# Design review: a minibinder for a DUF86 domain-containing protein

The target was a DUF86 domain-containing protein from a Candidatus Jordarchaeia archaeon.

Target sequence: MKRLAVPLKFLEDLKMKSVRELEGDSTLLGGFLWHLYLAVQGCINIALKTISKLSLRTPESYADAFTVLSEEKLIPEELAKKLTAMARFRHILAHVYTKIDLDRVHAVLHHNLADIKEFLKVLATKLQEKKIDVSQI

Starting binder sequence: SALEEFLDKADGFFRDLIENNPRARRAEPEARALYREFRAELEARPDLSEKELGRKFAEFMAKLIRLLDRY

The predicted pose of the binder on its target:
Amino acid sequence: MKRLAVPLKFLEDLKMKSVRELEGDSTLLGGFLWHLYLAVQGCINIALKTISKLSLRTPESYADAFTVLSEEKLIPEELAKKLTAMARFRHILAHVYTKIDLDRVHAVLHHNLADIKEFLKVLATKLQEKKIDVSQI
Amino acid sequence: SALEEFLDKADGFFRDLIENNPRARRAEPEARALYREFRAELEARPDLSEKELGRKFAEFMAKLIRLLDRY
Repeated sequence: MKRLAVPLKFLEDLKMKSVRELEGDSTLLGGFLWHLYLAVQGCINIALKTISKLSLRTPESYADAFTVLSEEKLIPEELAKKLTAMARFRHILAHVYTKIDLDRVHAVLHHNLADIKEFLKVLATKLQEKKIDVSQI
Repeated sequence: SALEEFLDKADGFFRDLIENNPRARRAEPEARALYREFRAELEARPDLSEKELGRKFAEFMAKLIRLLDRY
């Protein structure tokens, strides 16, 4: 979970910038894409490590890892649906470099970042309630 | 190492970009050349911090964005 501190701080700081500031700065857009990619991959890795540590069913895909967690009541089903959609990050990559991409960047910063943070909080709380050591996840 | 972990993730990102972005696929030879140059630069500097590696990736992305605008 500590591996997410750097990407999450970058995305939080970027949230304070306007769409016009992002439009004029290719380096900020590149930084956004990289840190979002790291954050999403970090959530998937956390889910996979949890599944392995608890010997849960093997997910059929990276995105299915969040469904496995919800089946085990480790995260709410609605949160799992949001993270599953987010884990299919390819649609964001396909739309980079259009005017619509800036609106998508804004939506991600204000909505999906909150879902990532909720995932981390809810999962950590639930694993601690079950007295599972989270230091290696 | 921090560099090895970073490059594994950067390799994955670049592969996903080529596979999912039509402009990147049209520009693939130039995009791969740009990525190889970026990778080689980082491999020559194994002492870079995670913050420095992130900044180098953002600079690479700016170059890549400018390249893709031509396609």

Every statement about binding here comes from a prediction, with structures and outcomes alike computed rather than measured.

## The target's R90–Y97 stretch and G30 surface

The first variant, N20Y in binder helix 1, made the modelled interaction stronger than that of the starting design. N20 had hydrogen-bonded to target R90 and rested against it. Tyrosine kept the packing without the bond, and binder D16 also lost its hydrogen bond to target Y37. A broad ring against the arginine side chain may have been worth more than those polar links. N20Y was carried forward as the running best.

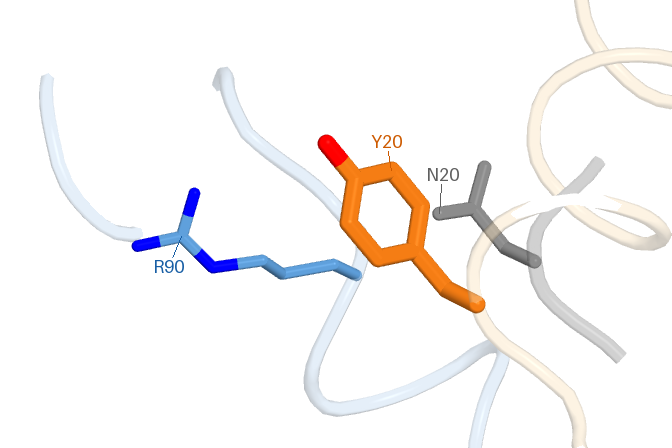
N20Y beside target R90, with the old side chain in gray, the new one in orange and target residues in blue. Throughout, dashed lines are the polar contacts of just the one model drawn; some don't hold up in repeat predictions, and the text doesn't count them.

M61L, in binder helix 3, strengthened the modelled interaction again. Both methionine and leucine lay against target G30, so the contacts did not explain the gain. Glycine leaves a shallow hollow on a helix, and leucine may have filled it with less flexibility to give up. The running best now carried N20Y/M61L.

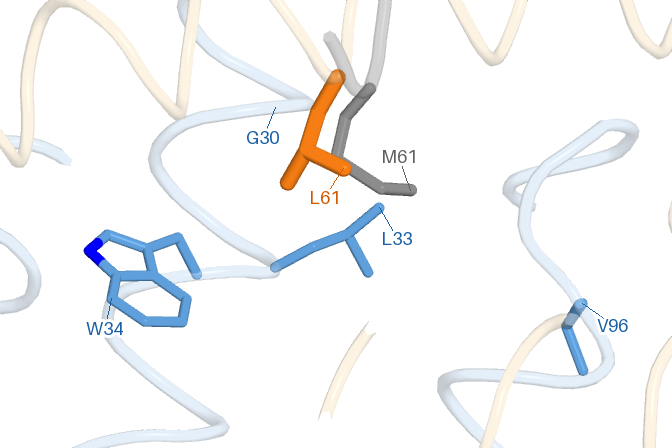
M61L among target G30, L33, W34 and V96.

With L17Q in helix 1, the modelled interaction became far weaker. L17 had made no consistent contact with the target, whereas glutamine reached target L93. That new contact set a polar amide against a nonpolar side chain, and removing leucine may also have loosened the binder's own packing. The edit was dropped.

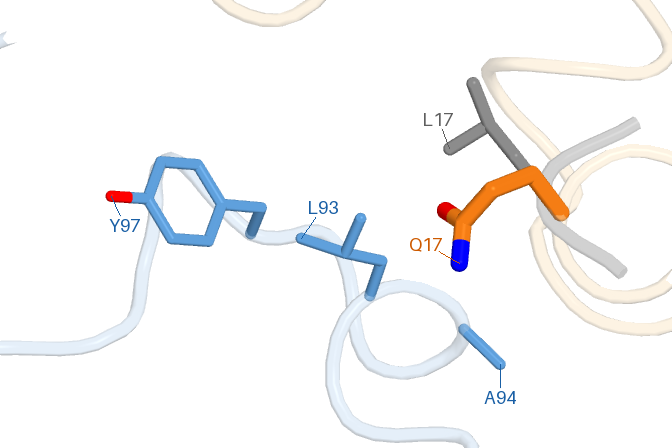
L17Q near target L93, A94 and Y97.

The helix 1 pair F13K/D16N left the modelled interaction much weaker and was discarded. F13 had nestled against target L33, W34 and Y37, while D16 had grazed Y37 and R90. The binder now took a different pose, with K13 against target T27 and N16 lacking a regular partner. Putting a charge in place of a ring on a hydrophobic patch was the likely cause, though this variant could not separate the edits.

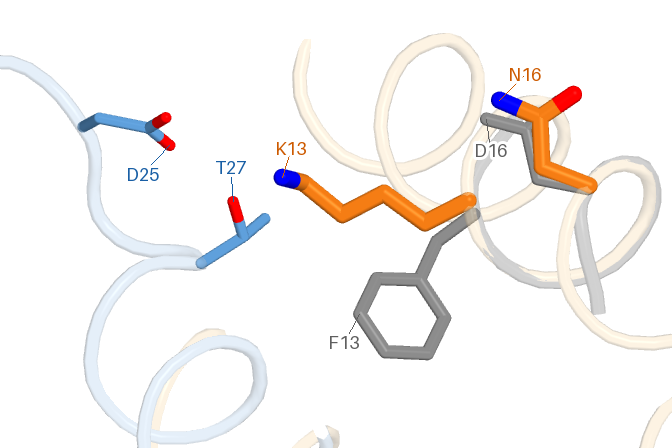
F13K/D16N with target D25 and T27, the old binder laid onto the new pose.

R23Y, near the start of helix 2, greatly weakened the modelled interaction. Arginine had no lasting target contact in the running best. Tyrosine settled against target Y97, and binder F13 gained contact with target F89. These additions did not account for the loss, and R23 stayed.

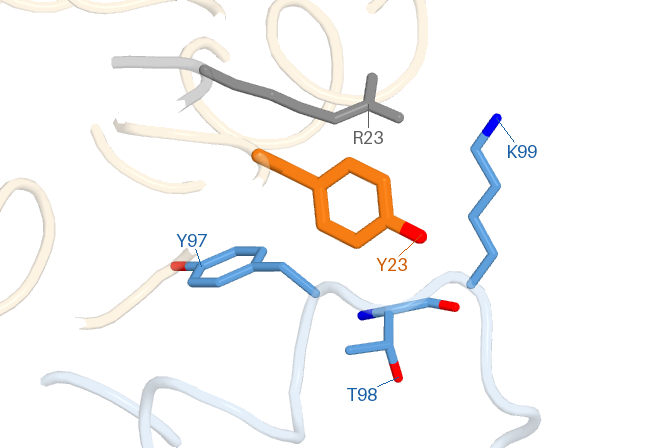
R23Y beside target Y97, T98 and K99.

## The target helix from S26 to W34

Combining edits in helices 1 and 3 as L17I/A62L gave a far weaker modelled interaction. I17 only brushed target L93, where L17 had had no regular contact. L62 kept alanine's contact with target S26 and added T27, while binder A58 came to rest on target G30. The β-branched isoleucine may have suited its helix poorly, or the larger leucine may have crowded the target helix. Neither edit was isolated, and neither was kept.

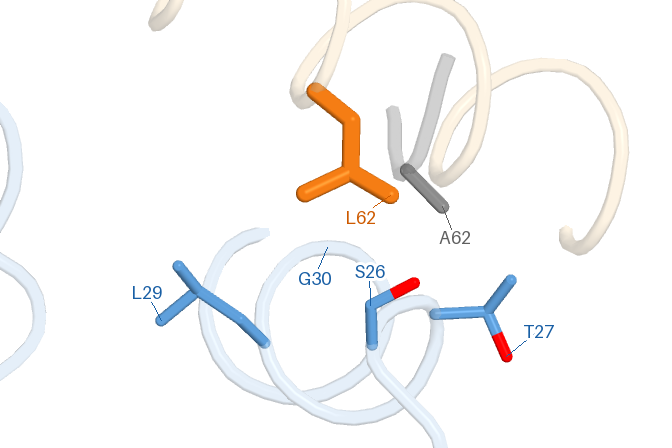
A62L facing target S26, T27, L29 and G30.

The modelled interaction also fell sharply with F6L, early in helix 1. Leucine still met target W34, as phenylalanine had, so the partner was unchanged. An aromatic ring probably complemented the indole of W34 in a way that a smaller aliphatic group could not. F6 was retained.

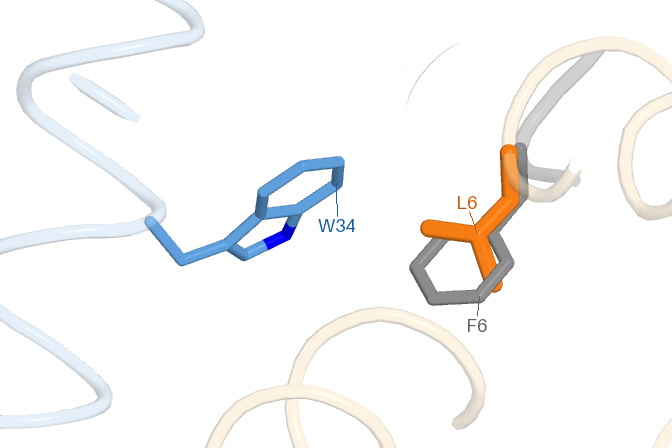
F6L next to target W34.

A58S in helix 3 made the modelled interaction weaker. Alanine had sat in light contact with target T27, G30 and G31. Serine did the same and also skimmed H35, while binder L68 moved into fuller contact with target Y97. The hydroxyl showed no hydrogen bond to the target, so it may have lost contact with water without compensation. The running best kept alanine.

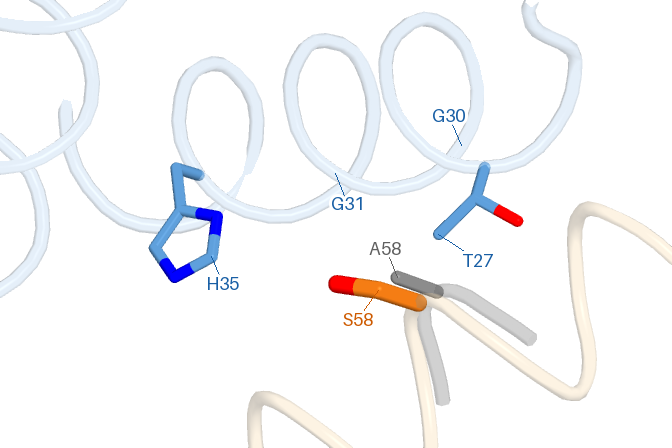
A58S opposite target T27, G30, G31 and H35.

One helical turn along, L61T produced a much weaker modelled interaction. Threonine still lay against target G30, like leucine and methionine before it. Since all three shared that contact, the difference presumably came from the side chain itself: threonine is shorter, partly polar and less favorable in a helix. Leucine, the most favored of the three, remained.

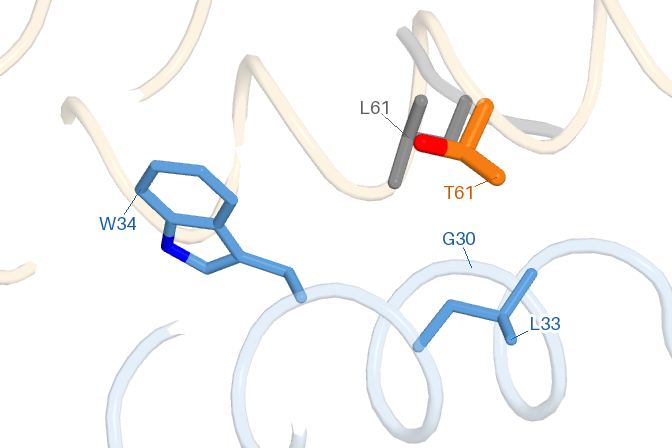
L61T with target G30, L33 and W34.

## The target's Y97 loop and W34 patch

Trimming a side chain near the end of helix 3 with L68A weakened the modelled interaction. Both residues only grazed target Y97, and binder F13 gained contact with target F89, so the contacts offered little explanation. Leucine may have helped through loose nonpolar cover or by supporting the binder's fold. The edit was not kept.

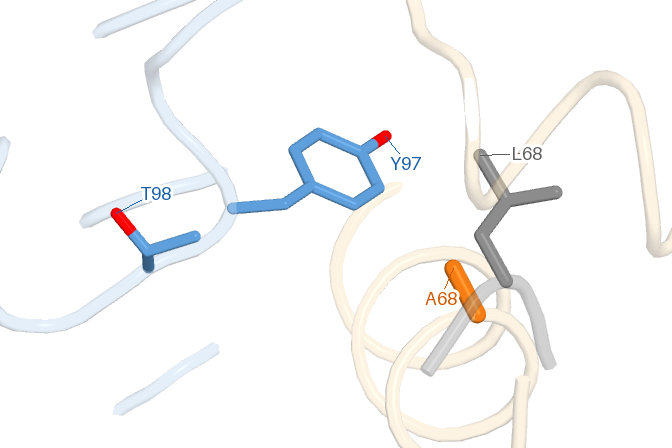
L68A near target Y97 and T98.

P22Q/A58P, in helices 2 and 3, left the modelled interaction about the same. Neither residue at position 22 engaged the target consistently. P58 pressed against target G30, G31 and W34, a closer fit than alanine's, and binder A62 gained target T27. The extra nonpolar contact may have offset the usual cost of proline in a helix, or the two edits may have offset each other. The running best did not change.

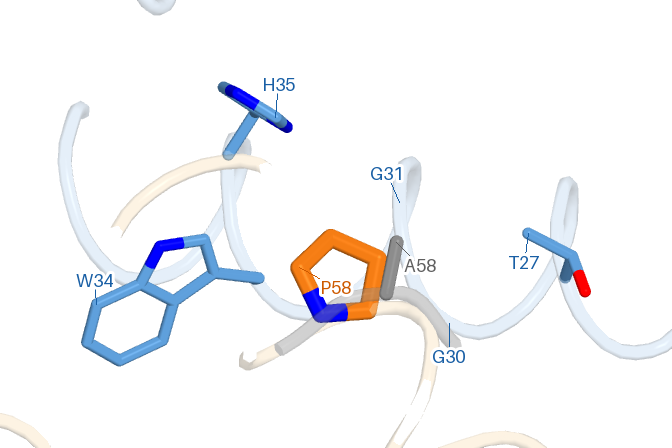
A58P against target T27, G30, G31, W34 and H35.

F13A, in the middle of helix 1, made the modelled interaction far weaker. Without the ring that had spanned target L33, W34 and Y37, the binder could no longer be placed reliably on the target, so no new contacts could be read. This single edit supported the view that F13 anchored the interface, and suggested that its removal could have been enough to explain F13K/D16N. Phenylalanine stayed.

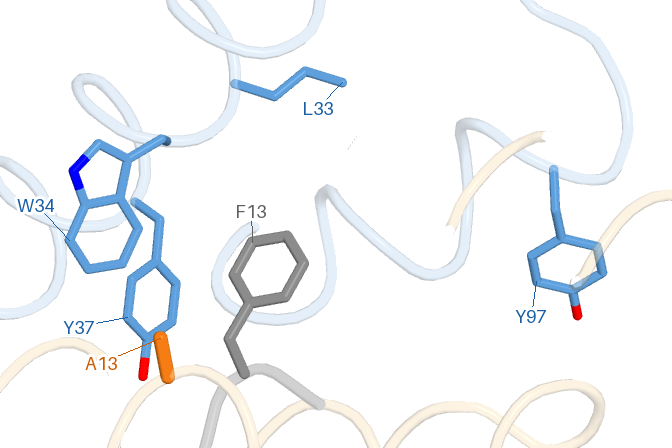
F13A with target L33, W34, Y37 and Y97.

Enlarging position 68 with L68Y caused a large drop in the modelled interaction. Tyrosine leaned fully on target Y97, which leucine had only skimmed, but the closer contact did not explain the loss. With alanine also disfavored, the site appeared to need a side chain of moderate bulk. L68 was retained.

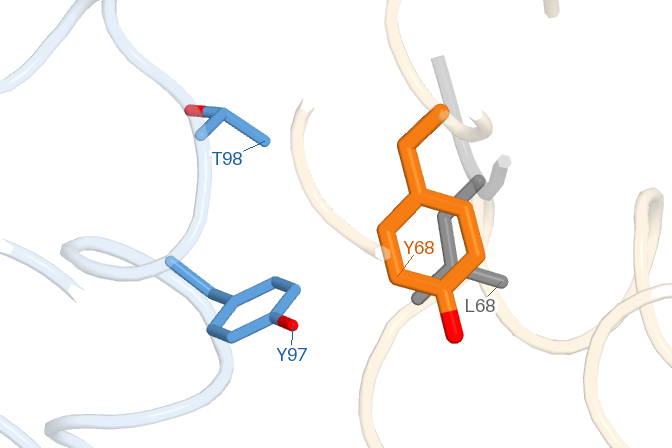
L68Y beside target Y97 and T98.

At the neighboring position, D69A left the modelled interaction essentially unchanged. Alanine rested against target T98 just as aspartate had. Binder F13 gained target F89, while binder I65 lost target Y97. The carboxylate seemed dispensable in this setting, but its removal brought no advantage, and the running best remained N20Y/M61L.

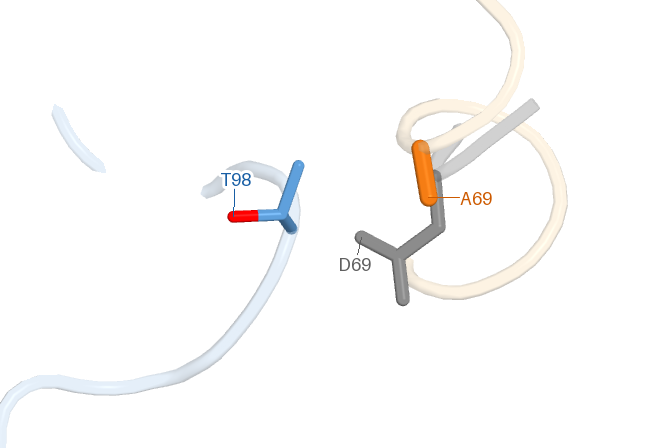
D69A next to target T98.

## The flanks of the interface

K9D/A62G, in helices 1 and 3, made the modelled interaction stronger. In the running best K9 had lain against target W34, and D9 contacted both W34 and L38. At position 62, alanine's packing against target S26 gave way to a hydrogen bond from the glycine backbone to that residue. Binder F13 also gained target F89. Glycine may have let the helices approach more closely, and aspartate may have fitted its site better, but neither edit could be credited alone. Both joined the running best.

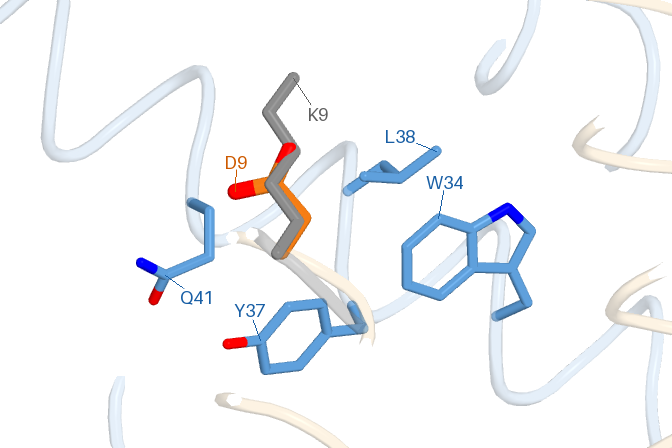
K9D among target W34, Y37, L38 and Q41.

On this new background, L68V gave a weaker modelled interaction and was set aside. Leucine had lightly touched target V96 and Y97, whereas valine sat firmly against Y97, as binder L17 now did too. However, binder D9 lost target L38, and binder N21 lost both its contact with target A94 and its hydrogen bond to the V96 backbone. The shorter, β-branched residue may have shifted how the binder sat. Leucine had now outperformed alanine, tyrosine and valine here.

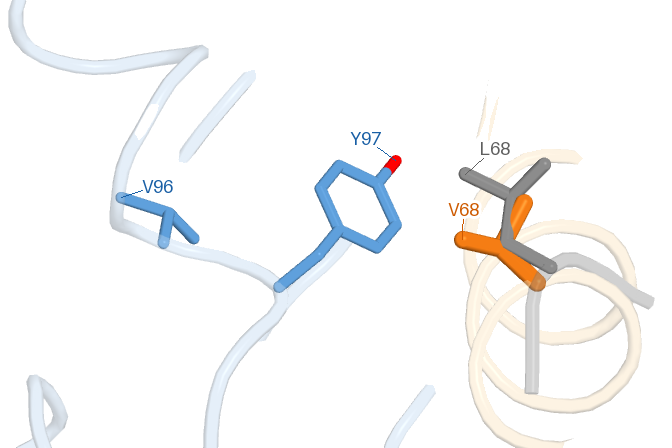
L68V near target V96 and Y97.

L53F, earlier in helix 3, weakened the modelled interaction. Neither side chain had a regular target partner, yet contacts changed elsewhere. Binder L17 and L68 gained target Y97 and binder R23 gained T98, while binder D9, F13 and N21 lost target L38, F89 and A94, respectively. The larger ring probably acted indirectly, by altering the packing of the binder's helices. It was not carried forward.

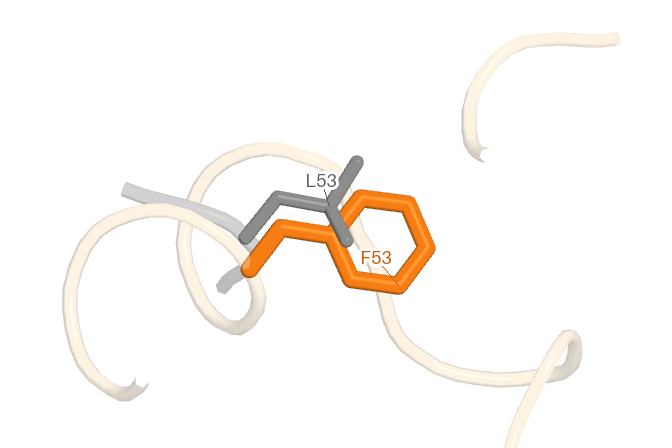
L53F in the binder, with no target residue close enough to be drawn.

The modelled interaction was weaker with D16F/K51E, in helices 1 and 3. D16 had formed a salt bridge with target R90, which F16 replaced with packing against Y37, R90, H91 and A94. Position 51 had no consistent target contact in either form. Binder Y20 left R90 for target H91 and a hydrogen bond from its backbone to H95, and binder L17 gained A94, but binder F13 lost target F89 and L93. Disrupting the arrangement around R90 was a plausible cost, although the charge reversal at position 51 may have contributed. Both edits were dropped.

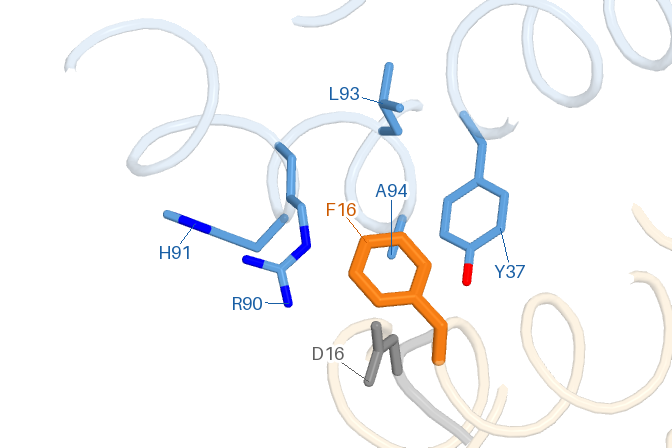
D16F among target Y37, R90, H91, L93 and A94.

R23K/G54S, in helices 2 and 3, also weakened the modelled interaction. R23 had by now been resting on target Y97, whereas lysine contacted T98 and hydrogen-bonded to its backbone. S54 formed a hydrogen bond to target W34, which glycine had only brushed, and binder L17 and L68 gained Y97. Against that, binder N21 lost its bond to the target V96 backbone, and binder I65 lost V96 and T98. The new bonds apparently did not repay those losses along the loop, though the responsible edit could not be identified. Neither was kept.

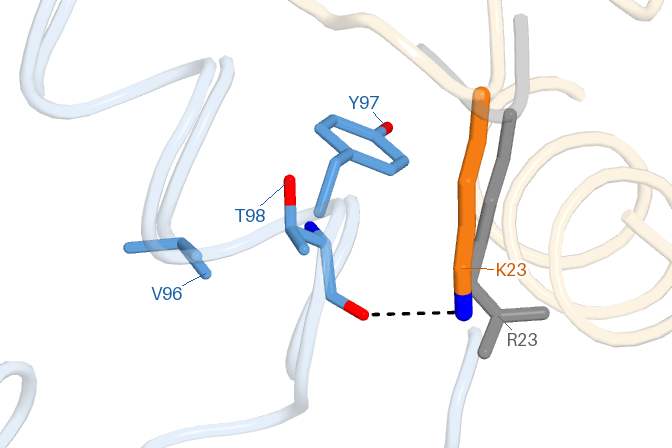
R23K beside target V96, Y97 and T98.

## The interface as a whole

The best design overall was K9D/N20Y/M61L/A62G. Its modelled interaction was far stronger than that of the starting design, and its interface was predicted with confidence.

Final binder sequence: SALEEFLDDADGFFRDLIEYNPRARRAEPEARALYREFRAELEARPDLSEKELGRKFAEFLGKLIRLLDRY

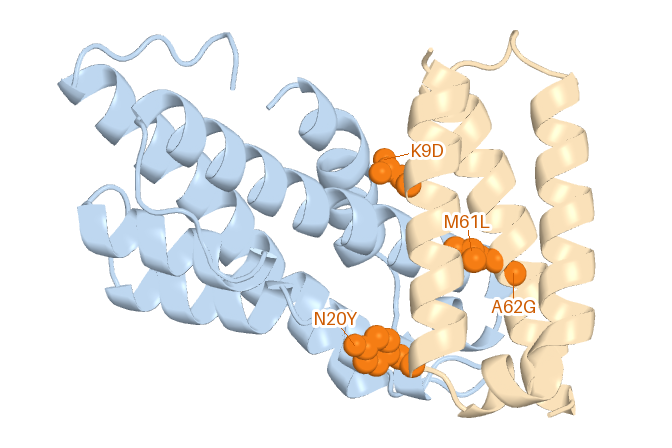
The whole final complex, with the target in pale blue, the binder in pale orange and the side chains that differ from the start as orange spheres.

The predictions favored aromatic cover for the target's hydrophobic patch. Binder F13 spanned target L33, W34, Y37, F89 and L93, and binder F6 met W34, as did the untested F57. Against the target helix at S26 and G30, they favored leucine at binder position 61 and alanine over serine at 58. Glycine at 62 and aspartate at 9 were supported only as a pair.

At target R90, the predictions preferred tyrosine to asparagine at binder position 20, next to a salt bridge from D16. The target's V96–T98 loop was held by binder N21, R23, I65 and D69, although alanine had served about equally well at 69. Leucine was preferred at binder positions 17, 53 and 68 despite modest or absent target contact.

The changes to avoid, according to the predictions, were removing the ring at binder position 6 or 13, placing polar side chains at 17, 58 or 61, and adding aromatic bulk at 23, 53 or 68. Added contact with target Y97 repeatedly accompanied a weaker modelled interaction, so the predictions favored preserving the aromatic anchors and the existing fit along the loop over simply adding contacts.